# Fitting a minibinder to a Fodinicola anti-sigma factor antagonist

The binder covers a surface of the Fodinicola anti-sigma factor antagonist made of two helical stretches and their neighbouring loops, where leucines and a valine lie among polar and charged side chains. The binder itself has 65 residues and two helices. All structures and outcomes here come from computational prediction, and none has been measured.

Target sequence: MTDAPHSPRLDAPDSGIGGSGLAVAVAEDSPRLAVVTVSGELDMATEPQFSAEVGAQLPPGREILVVLDLDGVSFMGSAGLKALVELQQLADRHGARLRLVLGQSPTGRLLELTGLRTTFALFETVEEARKAA

Starting binder: MSEEEEEEEEEEERREYRRLLKQLKMWLVELREEFKSGDPESREVYRIVFEIIERQFRKLLEILQ

Computed backbone of the complex, before any changes:
């Protein structure tokens, strides 16, 4: 007998739980290190949420490392690539570091082509991204 | 490795590259539409994004011939 956990009985996709196509979770390991985990679809509809939530981890004047885990992103439109470039520029302006984790997904493979490694710090796992000093 | 296994790997790899090429073409079309809105602060971002896409496009074309 398999015991499934109870789902919330919330009727409320409209209760402000956020955009339906993208989920962003922030784990602050320390004042200088945050891991931002992203799942779902990153496109023109969800990009504003994505940019706002990641950008909030890159305040000016703080030497912070943000590890952005994109392994859970199932689709990325060109708006997503543009947002990543903008976030890298923001990190540079604010003296922060941004490290991207790309997995084995089709999106990850597209991004692993040689063009991205000249613009972004890319890693295969969150653990690798944390440890690179 | 047998000749048959090598041929199957090459076919799958070329199929994958053709699919990636189609996706890059779609991204280029999308970005051109967005670029028309003309935000001055976005010009440098678009330039970087177009450069990334173009470089990958060229790489894939060299592979596929």
């Amino acid at each position: 007998m398999t015991d499934a956990p109870h789902s919330p009985r919330l009727d409320a996709p409209d209760s402000g739980i956020g955009g339906s196509g993208l989920a962003v979770a922030v784990a602050e390991d320390s004042p200088r290190l945050a891991v931002v985990t992203v799942s779902g679809e990153l496109d023109m509809a969800t990009e504003p949420q994505f940019s706002a939530e990641v950008g909030a981890q890159l305040p000016p004047g703080r030497e912070i490392l943000v590890v952005l885990d994109l392994d859970g992103v199932s689709f990325m439109g060109s708006a997503g690539l543009k947002a990543l470039v903008e976030l890298q520029q923001l990190a540079d302006r604010h003296g922060a570091r941004l490290r991207l984790v790309l997995g084995q997904s089709p999106t990850g493979r597209l991004l692993e082509l040689t063009g991205l490694r000249t613009t972004f710090a890319l890693f295969e796992t969150v653990e690798e991204a944390r440890k690179a000093a | 490795m047998s000749e048959e296994e090598e041929e199957e790997e090459e076919e799958e790899e070329r199929r994958e590259y053709r699919r990636l090429l189609k996706q890059l073409k779609m991204w280029l079309v999308e970005l051109r539409e967005e670029f028309k809105s003309g935000d001055p602060e976005s010009r440098e971002v678009y330039r970087i994004v177009f450069e990334i896409i173009e470089r990958q496009f060229r790489k894939l074309l060299e592979i596929l011939q």

All mutations are in the binder. Each mutant is made from, and compared with, the best design so far, called the incumbent.

## 1. Glu51Pro

How does Glu51Pro change affinity for the target?

Result: It is predicted to lower it, so the starting design stays.

Glu51, in helix 2, has no lasting contact with the target, yet the mutant cannot be placed reliably. Proline lacks a backbone amide hydrogen and may distort the helix here.

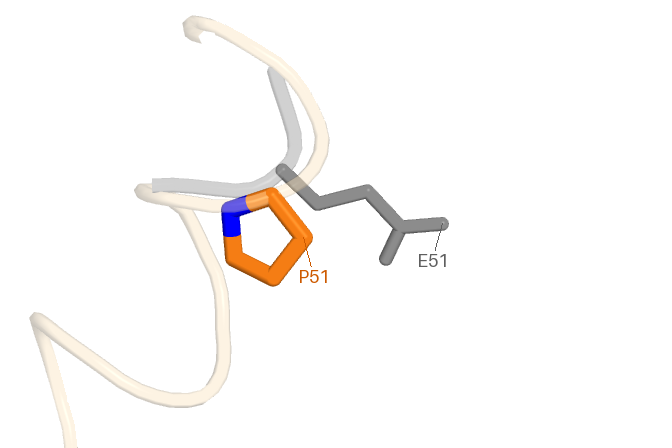
Glu51Pro overlaid on the incumbent's pose, with the old side chain gray and the new one orange; target residues, blue in close-ups, are too distant to appear. Each close-up shows one of several predicted models, with close polar atoms joined by dashes; the discussion ignores those that don't recur across predictions.

## 2. Glu16Met/Val49Leu/Ile52Pro

Would the binder bind better or worse after Glu16Met/Val49Leu/Ile52Pro?

Result: Better, by prediction. This mutant becomes the incumbent.

In helix 2, the longer Leu49 keeps target Leu81 and Val85 and trades Lys82 for Leu116. Pro52 retains target Leu116 and adds Thr114, so this helix can accommodate a proline. In helix 1, Met16 gives up a salt bridge to target Arg109. Elsewhere, binder Met26 gains target Phe75, while binder Gln56 loses a hydrogen bond. Better nonpolar packing may outweigh the polar losses, but no single mutation can be credited.

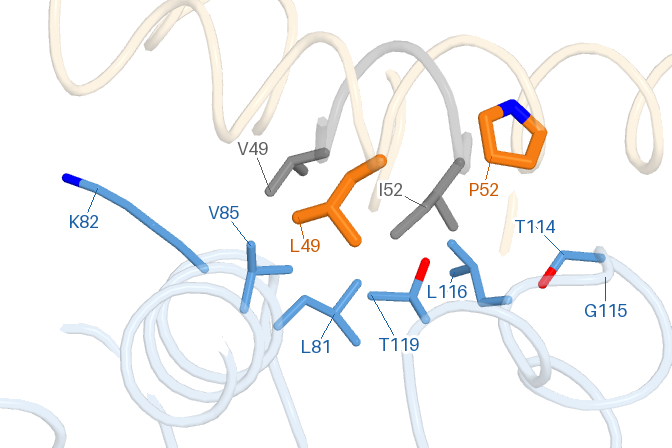
Val49Leu and Ile52Pro with target Leu81, Val85, Thr114 and Leu116.

## 3. Glu41Asn

After Glu41Asn, does the binder attach better than before?

Result: No, it is expected to attach about as before. The incumbent stays.

Glu41, in helix 2, makes no steady contact, and Asn41 only grazes target Glu86. Removing a negative charge at this edge seems to matter little.

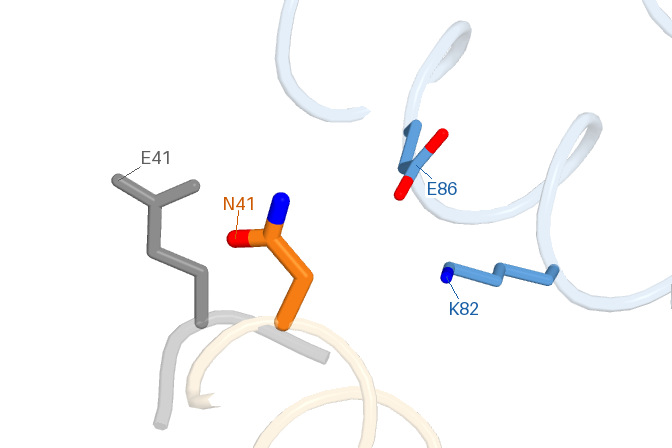
Glu41Asn with target Lys82 and Glu86.

## 4. Gln23Met/Glu30Leu/Leu49Gly

Does the Gln23Met/Glu30Leu/Leu49Gly mutant gain or lose affinity?

Result: It loses a great deal of predicted affinity and is dropped.

In the incumbent, Gln23 rests on target Leu110, Glu30 hydrogen-bonds to target Ser78, and Leu49 covers the nonpolar patch around target Leu81. The mutant has no dependable bound arrangement. Leucine cannot make Glu30's bonds, and glycine removes a packing side chain while loosening the helix, so either could contribute.

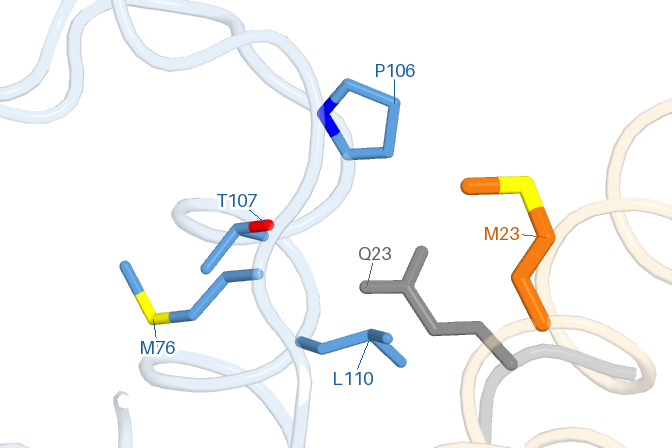
Gln23Met overlaid on the incumbent's pose, with target Met76, Pro106, Thr107 and Leu110.

## 5. Glu30Arg

What change in predicted affinity results from Glu30Arg?

Result: Predicted affinity falls, and Glu30 is kept.

From helix 1, Glu30 hydrogen-bonds to both the backbone and the side chain of target Ser78. Arginine still lies against that serine but makes neither bond. The site probably wants a hydrogen-bond acceptor, which arginine's side chain does not supply.

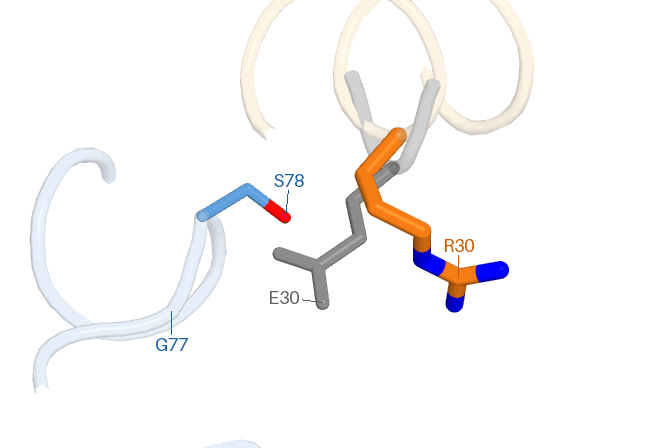
Glu30Arg with target Gly77 and Ser78.

## 6. Trp27Thr/Leu31Lys/Ser42Tyr

Is Trp27Thr/Leu31Lys/Ser42Tyr likely to improve, impair or maintain binding?

Result: It is predicted to impair binding severely. The incumbent stays.

Trp27 hydrogen-bonds to the backbone of target Met76 and spreads across target Gly77, Leu81, Thr107 and Leu110. Binder Leu31 touches target Ser78, and binder Ser42 bonds to target Lys82. No convincing complex emerges for the mutant. Threonine is probably too small to replace the indole ring, although the other mutations may share the blame.

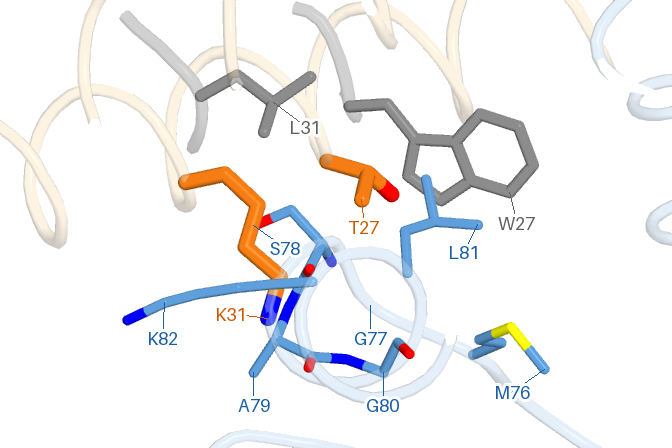
Trp27Thr and Leu31Lys overlaid on the incumbent's pose, with target Met76, Gly77, Ser78 and Leu81.

## 7. Gln23Leu

How does Gln23Leu change affinity for the target?

Result: Predicted affinity is about the same, so Gln23 stays.

Leucine keeps this helix 1 position against target Leu110 and also reaches Pro106. A nonpolar side chain is tolerated, but the added contact brings no clear benefit.

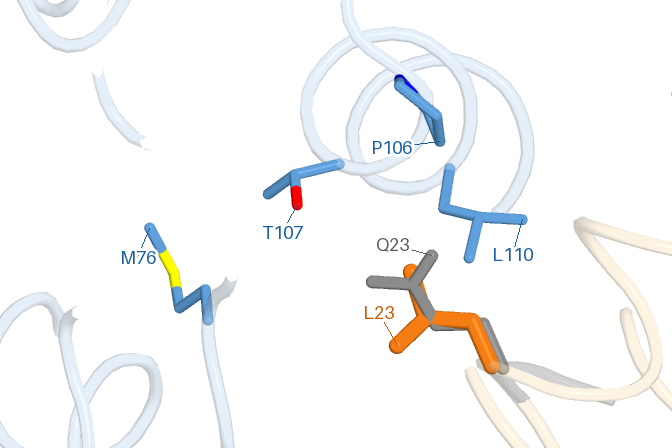
Gln23Leu with target Met76, Pro106, Thr107 and Leu110.

## 8. Leu24Ala/Ile48Phe/Gln56Ala

Would binding be better or worse after Leu24Ala/Ile48Phe/Gln56Ala?

Result: Better, as modelled. All three mutations carry forward.

Where Ile48 meets only target Val85, the larger Phe48 also reaches Leu116 and Thr119. The alanines preserve their predecessors' contacts, Ala24 with target Leu110 and Ala56 with target Leu113 and Thr114. Binder Trp27 gains target Leu111, while binder Leu49 loses target Leu116. The ring may cover more nonpolar surface while the alanines let the helices settle, but their contributions cannot be separated.

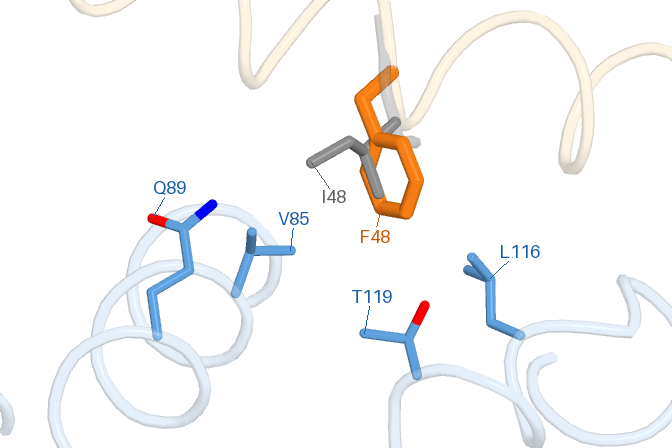
Ile48Phe with target Val85, Gln89, Leu116 and Thr119.

## 9. Arg19Tyr/Ala24Asp/Phe48Lys

Does the binder attach better after Arg19Tyr/Ala24Asp/Phe48Lys?

Result: No, it is predicted to attach far less well and is dropped.

Arg19 only brushes target Pro106, but Ala24 and Phe48 sit against target Leu110 and Leu116, respectively. The mutant's placement is uncertain. Burying charges against leucines costs them their surrounding water, a plausible cause.

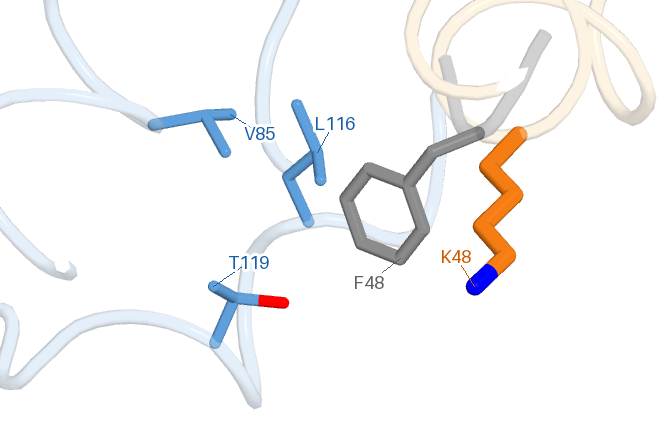
Phe48Lys with target Val85, Leu116 and Thr119.

## 10. Met16Trp/Gln23Phe/Ala56Lys

Does Met16Trp/Gln23Phe/Ala56Lys gain or lose affinity for the target?

Result: It loses heavily in computed affinity. The incumbent stays.

Beforehand, Met16 lies against target Pro106 and Arg109, Gln23 hydrogen-bonds to target Thr107, and Ala56 meets target Leu113 and Thr114. Every replacement is bulkier, so crowding may explain why no reliable complex appears.

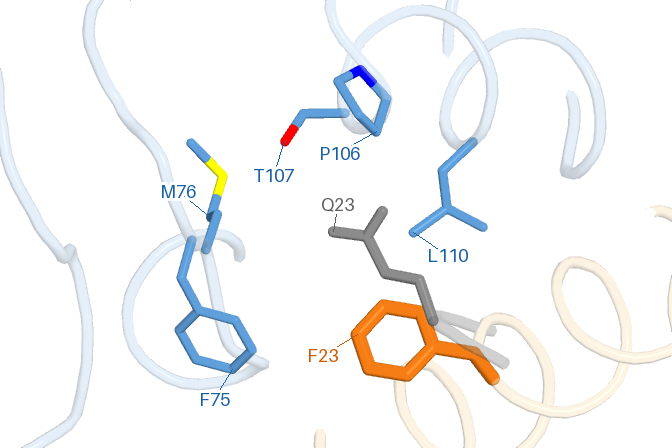
Gln23Phe with target Phe75, Met76, Pro106, Thr107 and Leu110.

## 11. Leu31Met

What happens to predicted affinity with Leu31Met?

Result: Predicted affinity rises, and this mutant becomes the incumbent.

Both side chains reach from helix 1 to target Ser78. Elsewhere, binder Arg55 gains a hydrogen bond to the backbone of target Thr114, and binder Met16 leaves target Pro106. Flexible, unbranched methionine may fit more easily, but the local contacts do not explain the gain.

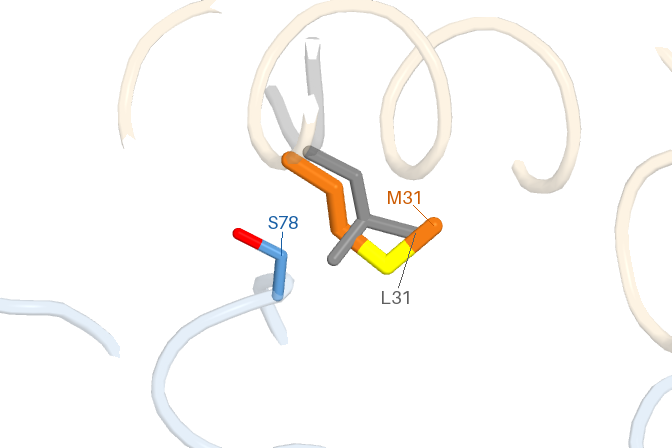
Leu31Met with target Ser78.

## 12. Glu6Gly/Glu41Asn/Val45Ile

Should Glu6Gly/Glu41Asn/Val45Ile improve, impair or maintain binding?

Result: It is expected to maintain binding, and is not adopted.

Position 6 remains out of contact. Asn41 hydrogen-bonds to target Glu86, which Ile45 also reaches while keeping target Lys82 and Val85. However, binder Phe48 loses target Val85 and binder Arg55 loses its hydrogen bond, so gains and losses may cancel.

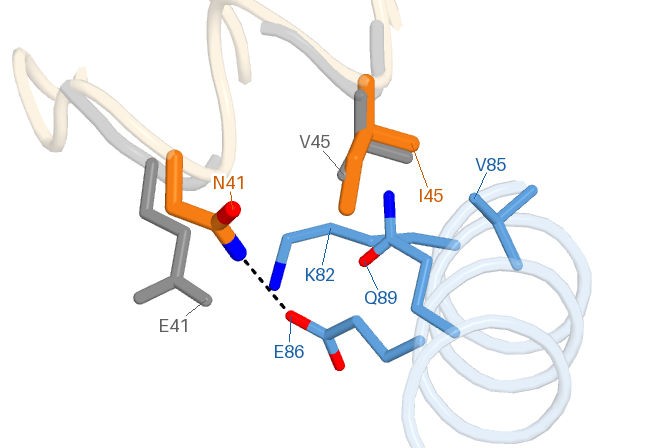
Val45Ile and Glu41Asn with target Lys82, Val85, Glu86 and Gln89.

## 13. Glu30Lys/Arg55Leu/Leu60Asn

How does Glu30Lys/Arg55Leu/Leu60Asn change affinity?

Result: It is predicted to lower it sharply. The incumbent stays.

The mutations remove the side chains that hydrogen-bond to target Ser78 and Thr114, and put a polar residue where Leu60 meets target Leu113. No trustworthy binding geometry remains. Lys30 plausibly shares the drawback of Arg30, though it is not tested alone.

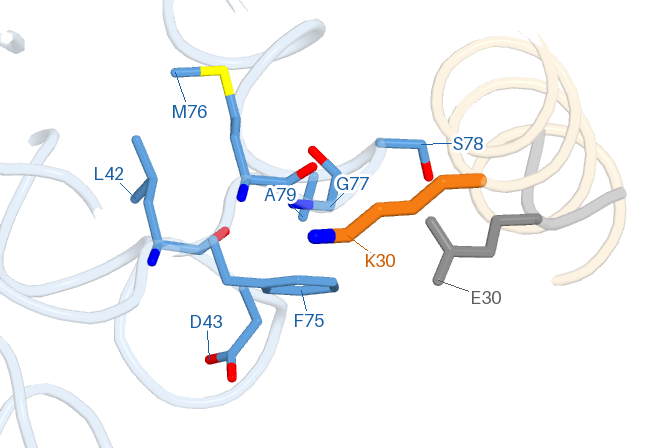
Glu30Lys overlaid on the incumbent's pose, with target Asp43, Phe75, Gly77 and Ser78.

## 14. Tyr46His/Phe48Tyr/Ala56Gly

Would the binder bind better or worse after Tyr46His/Phe48Tyr/Ala56Gly?

Result: Much worse, by prediction, so it is dropped.

His46 loses tyrosine's contact with target Lys82, and Gly56 only skims target Leu113 and Thr114. Tyr48 gains a hydrogen bond to target Thr119 but loses Leu116. Neither that bond nor a new salt bridge from binder Glu34 to target Lys82 appears to compensate for thinner packing along helix 2.

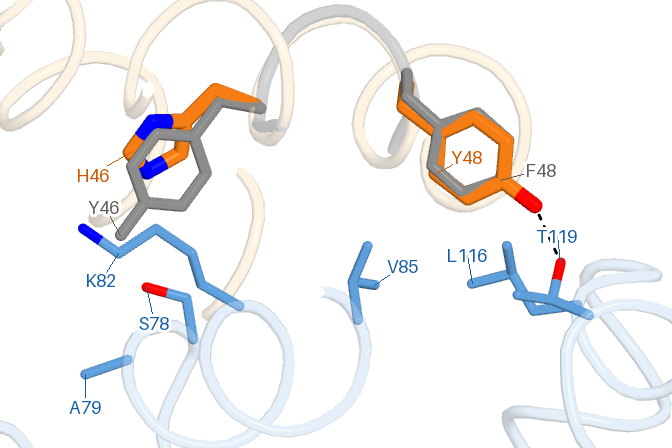
Phe48Tyr and Tyr46His with target Lys82, Val85, Leu116 and Thr119.

## 15. Gln23Ile/Glu34Arg/Phe48Lys

After Gln23Ile/Glu34Arg/Phe48Lys, does the binder attach better?

Result: No, modelled attachment is far weaker. The incumbent stays.

The binder shifts on the target and all three positions lose contact. Gone are the hydrogen bonds from Gln23 to target Thr107 and from Glu34 to target Ser78, along with Phe48's packing. Lys48 also appears in mutant 9, which suggests, without proving, that charge suits this patch poorly.

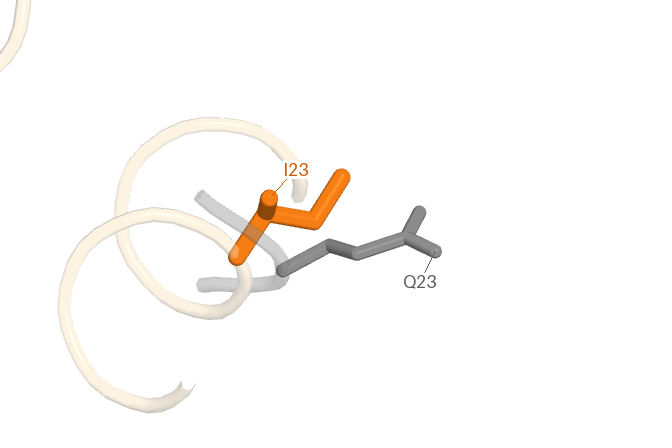
Gln23Ile with the incumbent overlaid on the mutant's pose and no target residue near enough to draw.

## 16. Val45Ile

Does the Val45Ile mutant gain or lose affinity?

Result: Neither; predicted affinity is essentially unchanged, and Val45 stays.

As in mutant 12, the larger side chain adds target Glu86 to Lys82 and Val85. Binder Leu49 gains target Leu116, but binder Phe48 leaves target Val85 and binder Arg55 loses its bond. The extra methyl group seems merely to redistribute contacts.

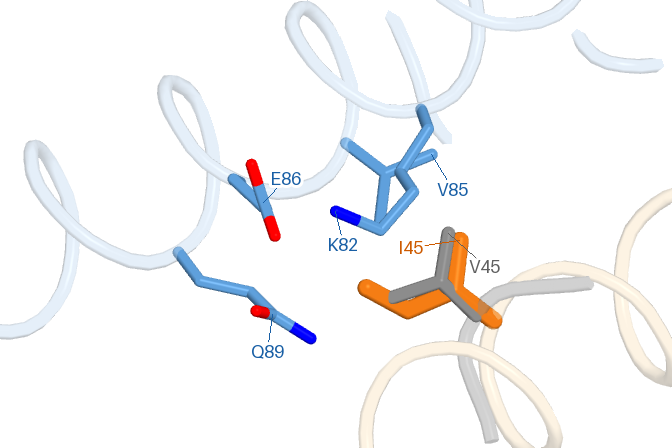
Val45Ile with target Lys82, Val85, Glu86 and Gln89.

## 17. Met16Lys/Gln23Asn/Leu60Ala

How does predicted affinity respond to Met16Lys/Gln23Asn/Leu60Ala?

Result: Predicted affinity falls steeply, and the mutant is dropped.

Lys16 puts a positive charge beside target Arg109, which methionine only grazes. The shorter Asn23 keeps target Leu110 but loses the bond to Thr107, and Ala60 no longer reaches target Leu113. Repulsion and lost contacts may both contribute.

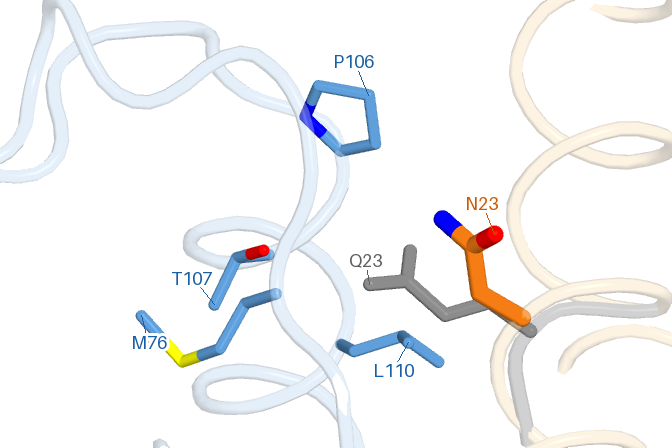
Gln23Asn with target Met76, Pro106, Thr107 and Leu110.

## 18. Ala24Asn

Is Ala24Asn likely to improve, impair or maintain binding?

Result: It is predicted to impair binding greatly, so Ala24 stays.

Ala24 faces target Leu110 from helix 1, and this mutation alone leaves the binder without a credible placement. Leucine and alanine are both accommodated here, whereas mutants carrying asparagine or aspartate fare badly, so polarity is a likelier problem than size.

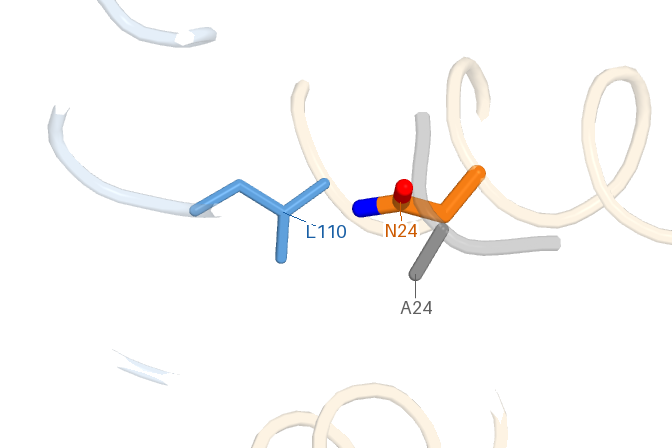
Ala24Asn overlaid on the incumbent's pose, with target Leu110.

## 19. Met31Phe/Glu34Phe/Ser42Ile

How does Met31Phe/Glu34Phe/Ser42Ile change affinity for the target?

Result: It greatly lowers predicted affinity. The incumbent stays.

Phe31 still touches target Ser78. Phe34 swaps a hydrogen bond to that serine for contact with target Met44, and Ile42 touches target Lys82 without serine's hydrogen bond. Binder Arg55 also loses its bond. Nonpolar bulk appears to be a poor substitute for polar partners here.

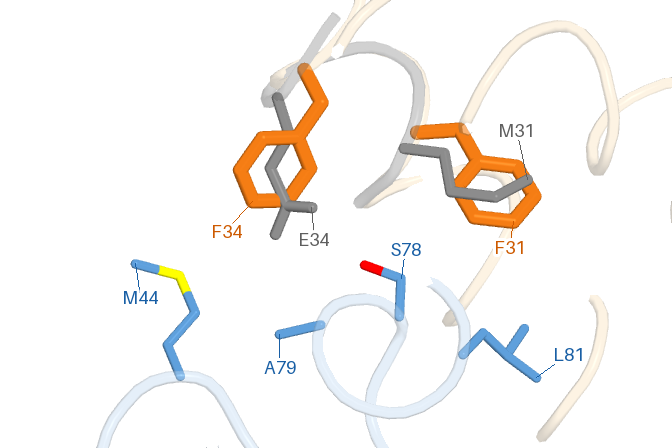
Glu34Phe and Met31Phe with target Met44, Ser78, Ala79 and Leu81.

## The resulting design

The best design is mutant 11, which carries Glu16Met/Leu24Ala/Leu31Met/Ile48Phe/Val49Leu/Ile52Pro/Gln56Ala. It is predicted to bind far better than the starting binder, and its interface is modelled with confidence.

Final binder: MSEEEEEEEEEEERRMYRRLLKQAKMWLVEMREEFKSGDPESREVYRFLFEPIERAFRKLLEILQ

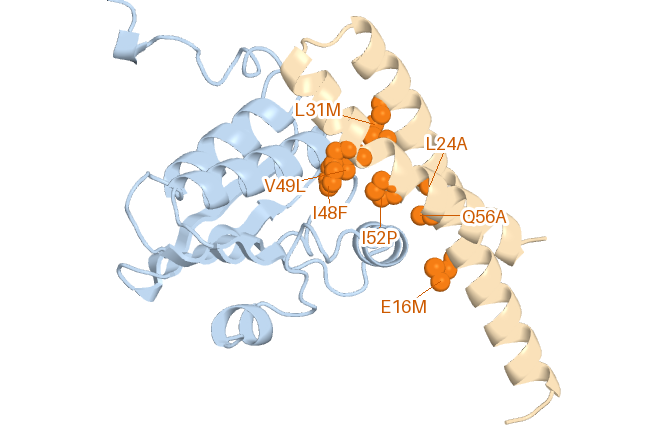
The final complex, with the target pale blue, the binder pale orange and side chains that differ from the start as orange spheres.

## What does this target want from a binder?

On binder helix 1, the predictions favor a hydrogen-bond acceptor, Glu30, at target Ser78, methionine over leucine at position 31, and a nonpolar residue at position 24 against target Leu110. Single mutations support each of these. Trp27 spans target Leu81 and Leu110 and bonds to the backbone of target Met76, so it looks like an anchor, though it is never changed alone.

On helix 2, the evidence comes mostly from combined mutations. It favors nonpolar Phe48, Leu49 and Pro52 over target Leu81, Val85 and Leu116, with small Ala56 and larger Leu60 against target Leu113. At the polar margins, the favored design keeps hydrogen bonds from binder Glu34, Ser42 and Arg55 to target Ser78, Lys82 and Thr114, respectively, with binder Tyr46 resting on the same lysine. Gln23Leu, Glu41Asn and Val45Ile make little predicted difference.

The predictions argue against asparagine at binder position 24, arginine at 30 and proline at 51. Less directly, they disfavor charge at 24 or 48, lysine beside target Arg109, trimming the side chains that cover target Leu113, and replacing the hydrogen bonds to target Ser78 and Lys82 with nonpolar bulk.